# Mutating a minibinder against a glyoxalase family protein

The target, a glyoxalase family protein from Teredinibacter turnerae: MKAYLEHLNIHVTQLDAIAEFISTAIPAFKVRFDSGTSCDERWLHIGDEQHYFALYQATEAANARKNYGNTPGLNHVGIVVEEEVANLRKRLLKAGYTETTIENFHPARKRIYFADPDGNDWEFIQYLHADPVLRNSYDDAKTN

The 77-residue starting binder: GLKIVDGFQFIFEHEGDEYEVYAFVIRDTKEDGSIVYYFSFSVAGKIVEIEFETKAAADAYIASDDFKDLLREVIDQ

Backbone model:
């Protein structure tokens, strides 16, 4: 038996807007449970039967956190998608979301980045080969 | 083992539409020291892989009209 990444738990200031971002980016992800608007710290799970995000409503004024700064913390969430990333890009732009992609060519994968309404950064990856040695190759890529 | 030895992308036009092509050449060095090459490419949501005995044969195919014909065929599937 091996471990796998099953969920992330994150605080958000715009619970319904973040859930809408996730379902727009990942149409298979649905709200599985919503604690409801009468809950002091409302929360919900959005995902499929195997993987999800746990979104918790921040109850205090949140200080903006800068992605990719020197402060320890998450910089982005990476999601593998099974659709053409060009179609995903069009869908997210039509919905009014902001693309944050910095181009970094790799022959065996396509990547795009979008900011959610709270400014969290999301990476969407389309792999172009099944073999992990090739899809994860560092041979001709420069890392940031 | 497997190693990517070349990789590139380009826009291919077919019947007035543009298609992004991702492509790479793989060298497979077998345990006995023999070497085989594969050319793998993606277009229109489909992936194709072709075996070659040498890098030069793969390069010649990539430059050929046969590759362009295959791109059109895959797009039309």
């Amino acid at each position: 038996m091996k471990a796998y990444l099953e969920h992330l738990n994150i605080h958000v200031t715009q619970l319904d807007a973040i859930a809408e971002f996730i379902s727009t980016a990942i149409p298979a992800f649905k709200v599985r449970f919503d604690s409801g608007t009468s809950c002091d710290e409302r929360w919900l799970h959005i995902g499929d039967e195997q993987h999800y995000f746990a979104l918790y409503q921040a109850t205090e004024a949140a200080n903006a956190r800068k992605n990719y700064g020197n402060t320890p913390g998450l910089n982005h969430v990476g999601i593998v998608v099974e659709e053409e990333v060009a179609n995903l890009r069009k869908r997210l732009l039509k919905a009014g979301y902001t693309e944050t992609t910095i181009e970094n060519f790799h022959p065996a994968r396509k990547r795009i980045y979008f900011a959610d309404p709270d400014g969290n950064d999301w990476e969407f990856i389309q792999y172009l080969h099944a073999d992990p040695v090739l899809r994860n190759s560092y041979d001709d890529a420069k890392t940031n | 083992g497997l190693k990517i030895v070349d990789g590139f992308q380009f826009i291919f036009e077919h019947e007035g539409d543009e298609y992004e092509v991702y492509a790479f050449v793989i060298r497979d060095t077998k345990e006995d020291g023999s070497i085989v090459y594969y050319f793998s490419f993606s277009v229109a949501g489909k992936i194709v892989e072709i075996e070659f005995e040498t890098k030069a044969a793969a390069d010649a195919y990539i430059a050929s009209d046969d590759f362009k014909d295959l791109l059109r065929e895959v797009i039309d599937q």

The site consists mostly of target loops, including F105 to A108 and L128 to H129, with the helical L134 nearby. The binder meets it with four strands. All structures and outcomes here are computed, not measured.

## F24->Q and A44->L

Do F24->Q and A44->L make the binder stick better?

No, predicted binding worsens, with no reliable pose. Glutamine may be too polar to replace the strand residue F24 against the target's P107, A108 and H129. Loop residue A44 has no steady contact to lose.

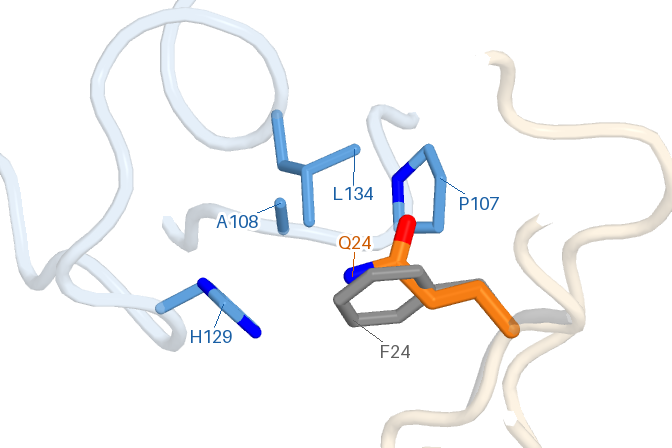
F24->Q, overlaid on the earlier pose, near P107 and H129, with the old side chain gray, the new orange and target residues blue. In every panel, a dashed line is a polar contact in that particular model; the description keeps to bonds found in a majority of the models.

## Y22->F and I47->L

Is the mutant with Y22->F and I47->L a downgrade?

Yes, a predicted downgrade. The binder's Y22 lies against the target's F105, P107, K110 and L128, and its I47 also meets L128. Both mutations are conservative, yet the pose becomes uncertain, leaving the cause unclear.

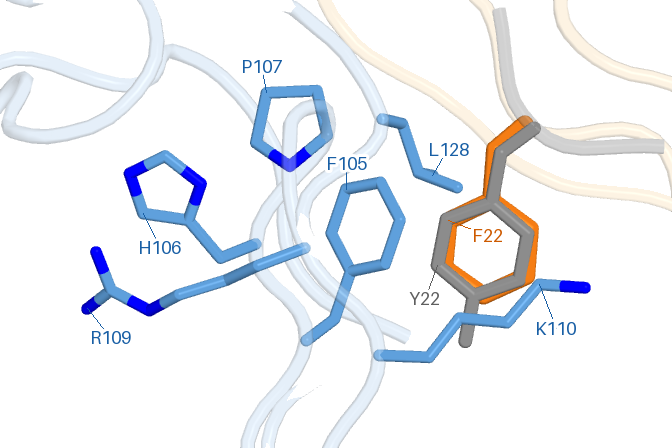
Y22->F near F105, P107 and L128.

## K3->R and Y22->M

True or false: K3->R with Y22->M outperforms the best design so far.

False, it is expected to underperform. Arginine keeps the charge that K3 places near the target's D139, while methionine removes Y22's ring. No dependable pose shows which matters.

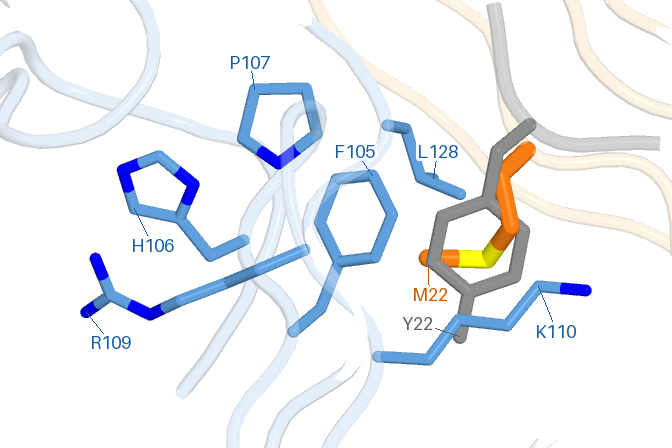
Y22->M near F105, P107 and K110.

## I26->E and S42->M

Do I26->E and S42->M improve binding?

No, modelled binding is worse, and the placement unsure. The strand residues I26 and S42 touch the target's L134 and L128, respectively. Charge may suit the first leucine poorly, and bulk may crowd the second.

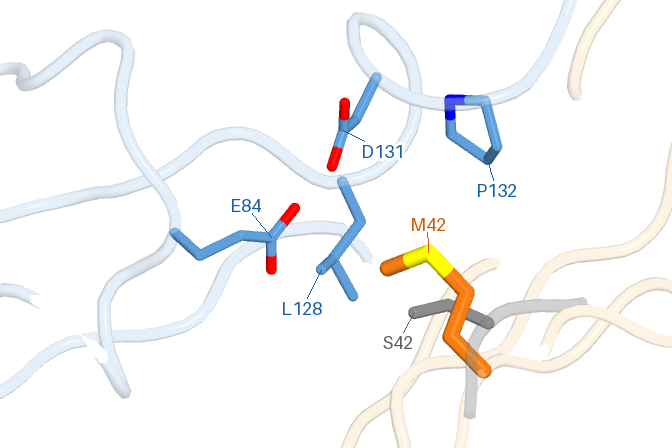
S42->M near E84 and L128.

## I4->H and F24->Y

Are I4->H and F24->Y a step down?

Yes, the prediction is a step down, without a settled pose. The binder's I4 rests against the target's P107, L134 and S137. Both mutations add polarity around P107, which may prefer nonpolar neighbors.

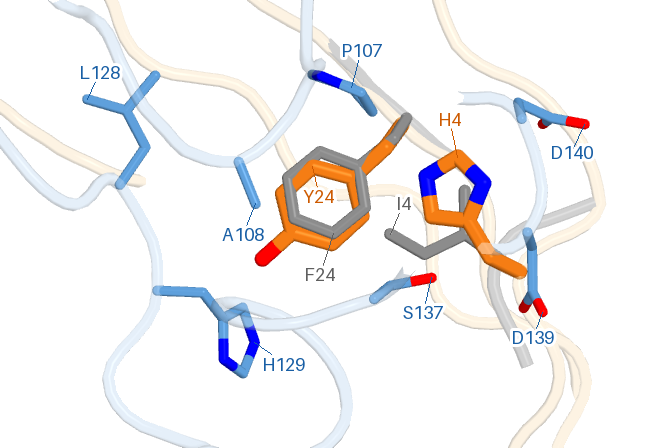
I4->H and F24->Y, overlaid on the earlier pose, near P107, H129 and S137.

## F24->M and S42->A

True or false: F24->M with S42->A beats the best design so far.

True, by a large predicted margin, and both are carried forward. M24 keeps the target's P107, A108 and H129 as partners, and A42 keeps L128. Flexible methionine and hydroxyl-free alanine may fit these surfaces better, though their shares cannot be separated.

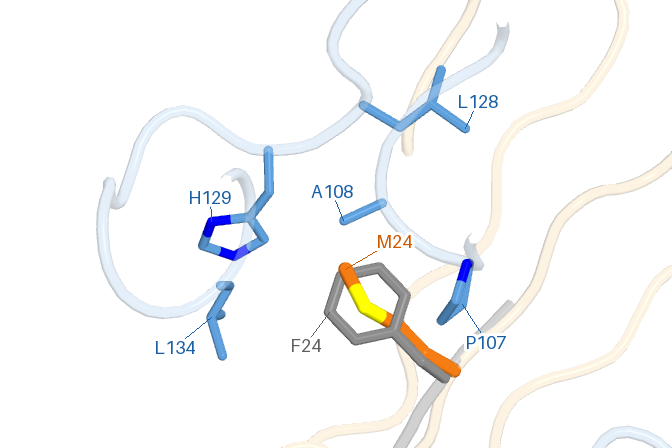
F24->M near P107, A108 and H129.

## I4->T and Y22->R

Do I4->T and Y22->R tighten binding?

No, predicted binding is far worse, with no trustworthy pose. Threonine offers the target's P107 and L134 less nonpolar surface, and its K110 may repel arginine.

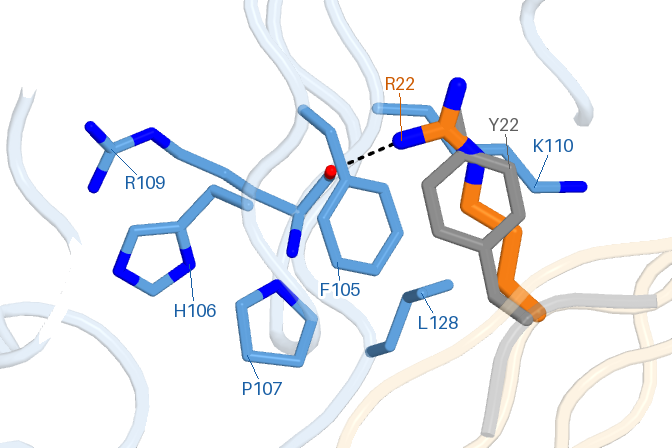
Y22->R near P107 and K110.

## Y22->E and A42->P

Should Y22->E with A42->P count as a downgrade?

Yes, a large computed downgrade, and the pose is unresolved. Glutamate brings charge toward the target's F105 and P107, while proline may disrupt the binder strand facing L128.

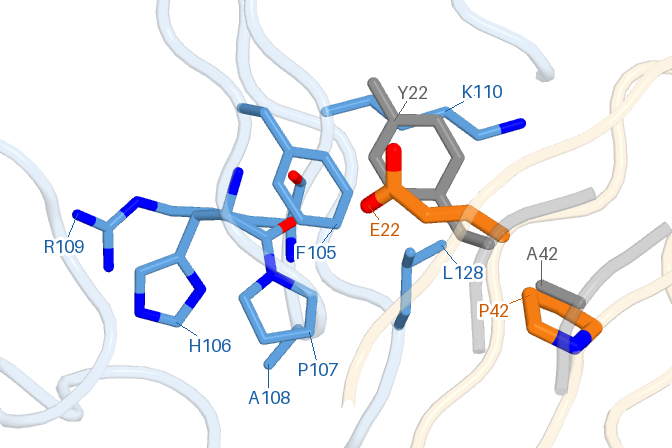
Y22->E and A42->P near F105, P107 and L128.

## L2->F and E49->D

True or false: L2->F with E49->D binds better.

False, it is predicted to bind worse. On the first strand, F2 keeps leucine's contacts with the target's D131 and L134. On the fourth, the shorter D49 only grazes H129, losing E49's hydrogen bond, a plausible cost.

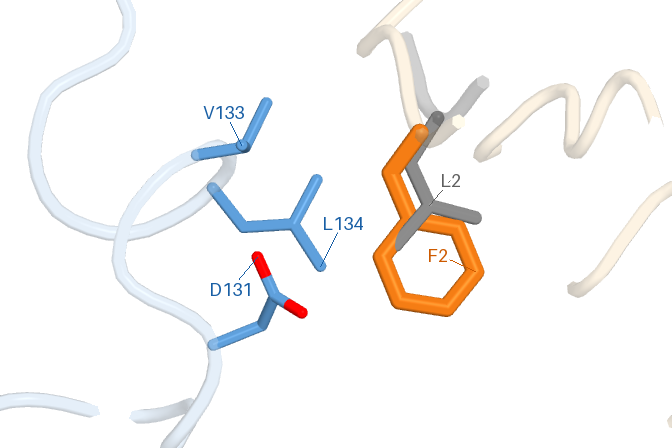
L2->F near D131 and L134.

## A44->G and G45->L

Do A44->G and G45->L help the binder stick?

Yes, modelled binding improves, and both are kept. This binder loop previously just brushed the target's E84. Now G44's backbone hydrogen-bonds to Q126, and L45 lies along E83 and E84. The binder's E20 also gains a salt bridge to K110. Glycine's flexibility may let the loop settle closer.

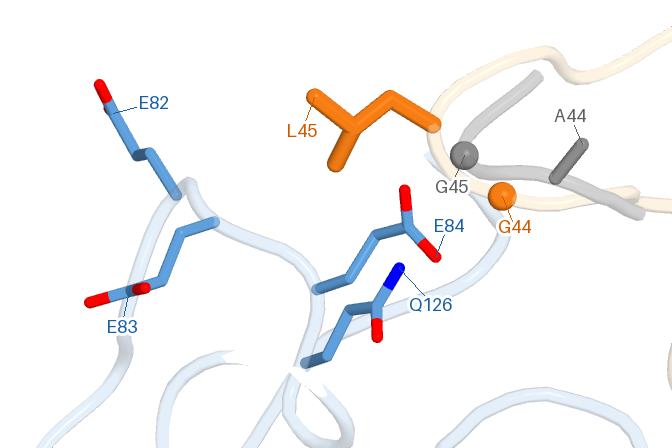
A44->G and G45->L near E83, E84 and Q126.

## E20->Y and Y22->L

Are E20->Y and Y22->L a setback?

Yes, a large predicted setback, with no clear placement. Tyrosine cannot make E20's salt bridge to the target's K110, a likely loss, although leucine also reshapes the contact with F105 and P107.

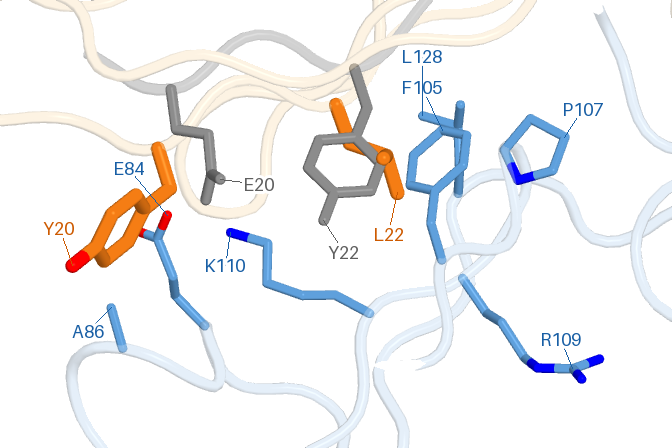
E20->Y and Y22->L near F105 and K110.

## G7->V and I47->E

True or false: G7->V with I47->E comes out ahead.

False, it is expected to fall far behind, and its pose is uncertain. The binder's G7 skims the target's F105 and P107, where valine may not fit. Glutamate replaces I47's nonpolar contact with L128 by a charge.

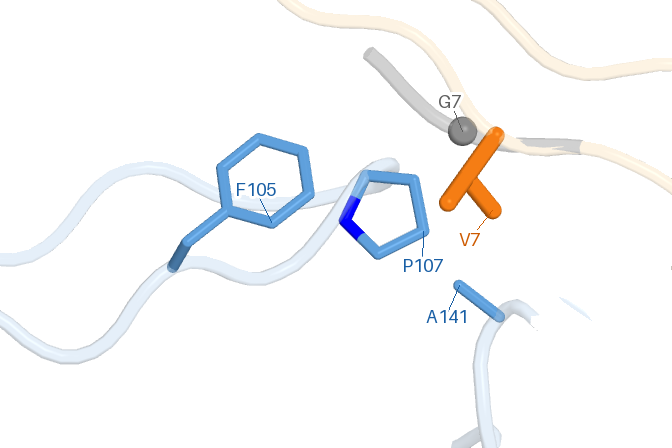
G7->V near F105 and P107.

## L2->K and Y22->H

Do L2->K and Y22->H strengthen binding?

No, predicted binding weakens. Yet K2 forms a salt bridge with the target's D131 and still touches L134, while H22 keeps tyrosine's partners and hydrogen-bonds to H106's backbone. These contacts do not explain the decline.

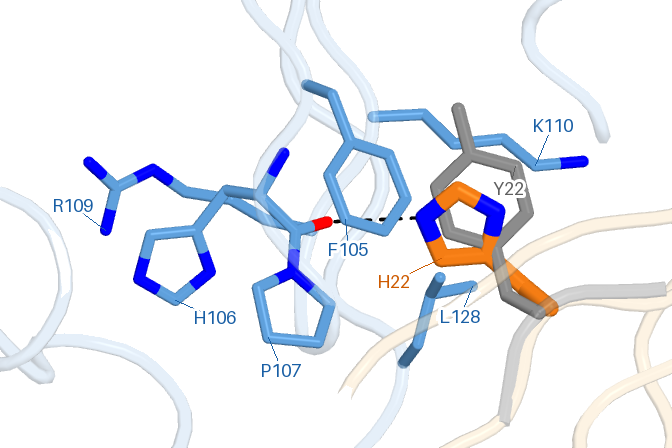
Y22->H near F105, H106 and P107.

## G7->A and G44->R

Is G7->A with G44->R a downgrade?

Yes, a large one in the prediction. A7 gains contact with the target's F105 and P107, and L45 gains a backbone hydrogen bond to E84. But R44 gives up the bond to Q126 and only grazes E84, which may outweigh those gains.

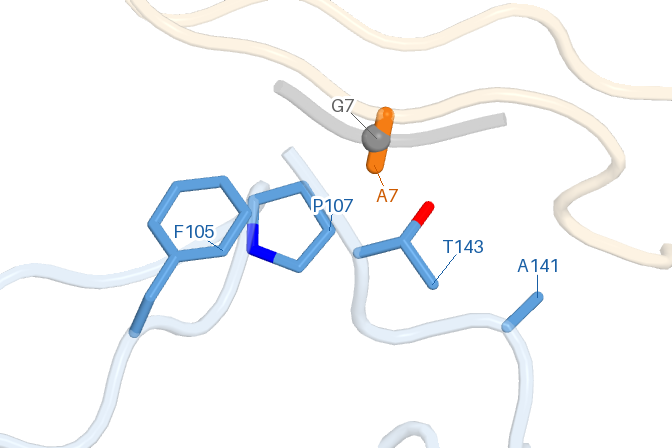
G7->A near F105 and P107.

## I4->L and Y22->W

True or false: I4->L with Y22->W outperforms the best design so far.

False, it is modelled to underperform. W22 keeps tyrosine's partners and hydrogen-bonds to the backbone of the target's H106. L4 holds P107 but trades L134 for S137, possibly a costly loss of nonpolar contact.

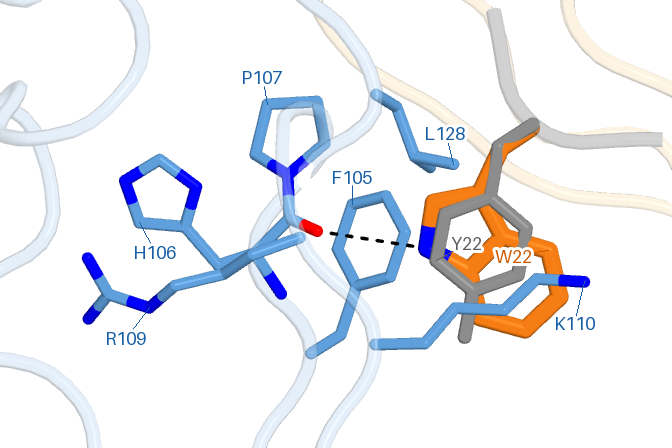
Y22->W near F105, H106 and P107.

## I4->V and E20->K

Do I4->V and E20->K improve binding?

No, computed binding is far worse. The smaller V4 makes a backbone hydrogen bond to the target's D139 but loses P107 and L134. K20 replaces the salt bridge to K110 with a like charge that hardly reaches it. Either loss could matter.

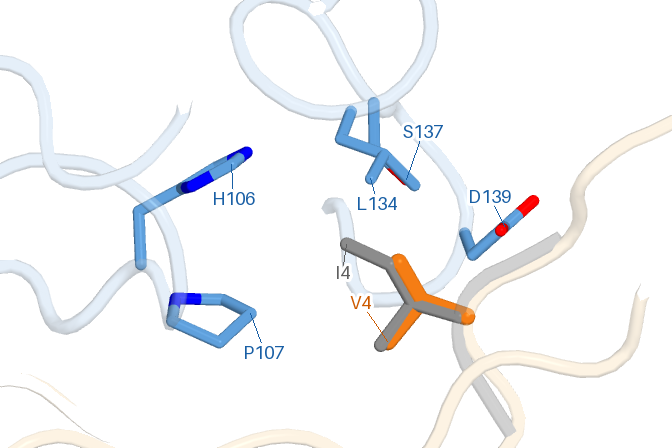
I4->V near P107, L134 and D139.

## I4->L and A23->G

Are I4->L and A23->G a step down?

Yes, a predicted step down. L4 again exchanges the target's L134 for S137, adding to the suspicion that isoleucine fits better. G23, like alanine, scarcely meets P107, but may loosen the binder's second strand.

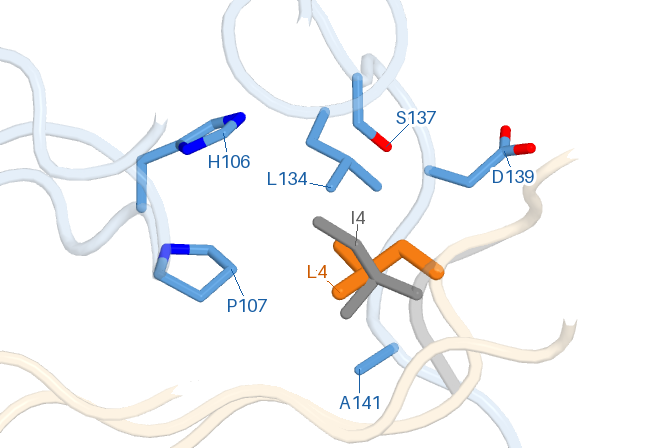
I4->L near P107, L134 and S137.

## K3->H and Y22->T

True or false: K3->H with Y22->T beats the best design so far.

True, it is predicted to do better, and both are kept. H3, like lysine, only brushes the target's D139. T22 lets go of K110 but retains F105, P107 and L128. Compact, beta-branched threonine may suit the strand, though the contacts do not explain the gain.

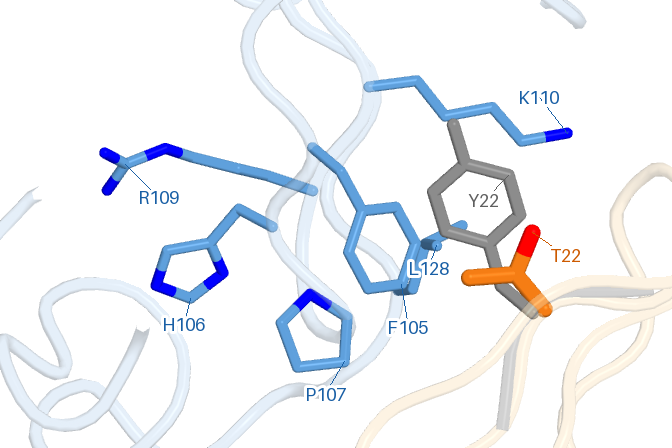
Y22->T near F105, P107 and L128.

## I4->Y and I26->M

Do I4->Y and I26->M make the binder stick better?

No, predicted binding is far worse. Y4 keeps the target's P107, L134 and S137, adds H106 and hydrogen-bonds to L134's backbone, but loses the backbone bond to D139. M26 still touches L134. The bulky ring may displace the first strand.

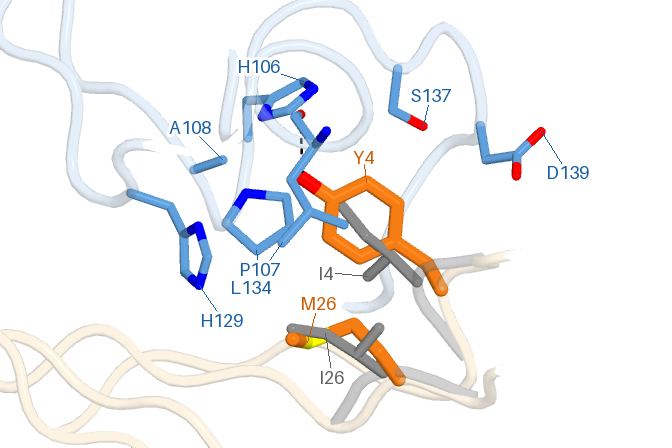
I4->Y and I26->M near P107, L134 and D139.

## What does this target want?

The best design overall carries K3->H, Y22->T, F24->M, S42->A, A44->G and G45->L. It has a confidently modelled interface and is predicted to bind far better than the start.

Its sequence: GLHIVDGFQFIFEHEGDEYEVTAMVIRDTKEDGSIVYYFSFAVGLKIVEIEFETKAAADAYIASDDFKDLLREVIDQ

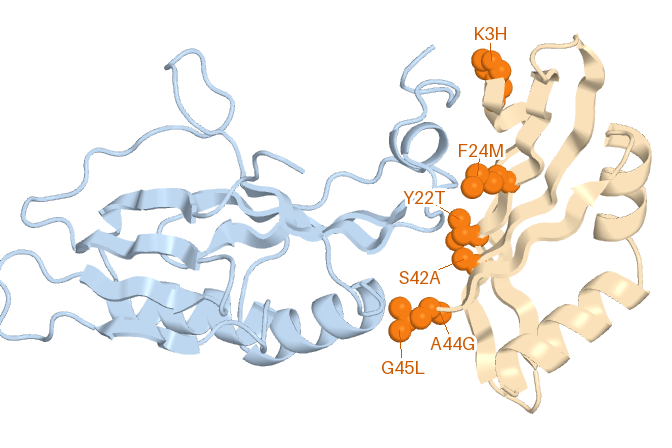
The final complex, with the target pale blue, the binder pale orange and mutated side chains as orange spheres.

Because the mutations come in pairs, individual preferences are inferences. The predictions favor a largely nonpolar binder face: I4 and M24 around the target's P107, L2 and I26 against L134, and small A42 with I47 against L128. Compact T22 meets F105, P107 and L128, with Q9 also touching F105.

Around this face they favor acidic E20 for the target's K110, acidic E49 long enough to reach H129, and a loop whose G44 bonds to Q126 while L45 lies along E83 and E84.

They argue against replacing the binder's I4 or G7, putting charge at 22, 26 or 47, adding polarity at 24, placing bulk or proline at 42, and enlarging G44. Extra hydrogen bonds or salt bridges alone do not ensure better predicted binding.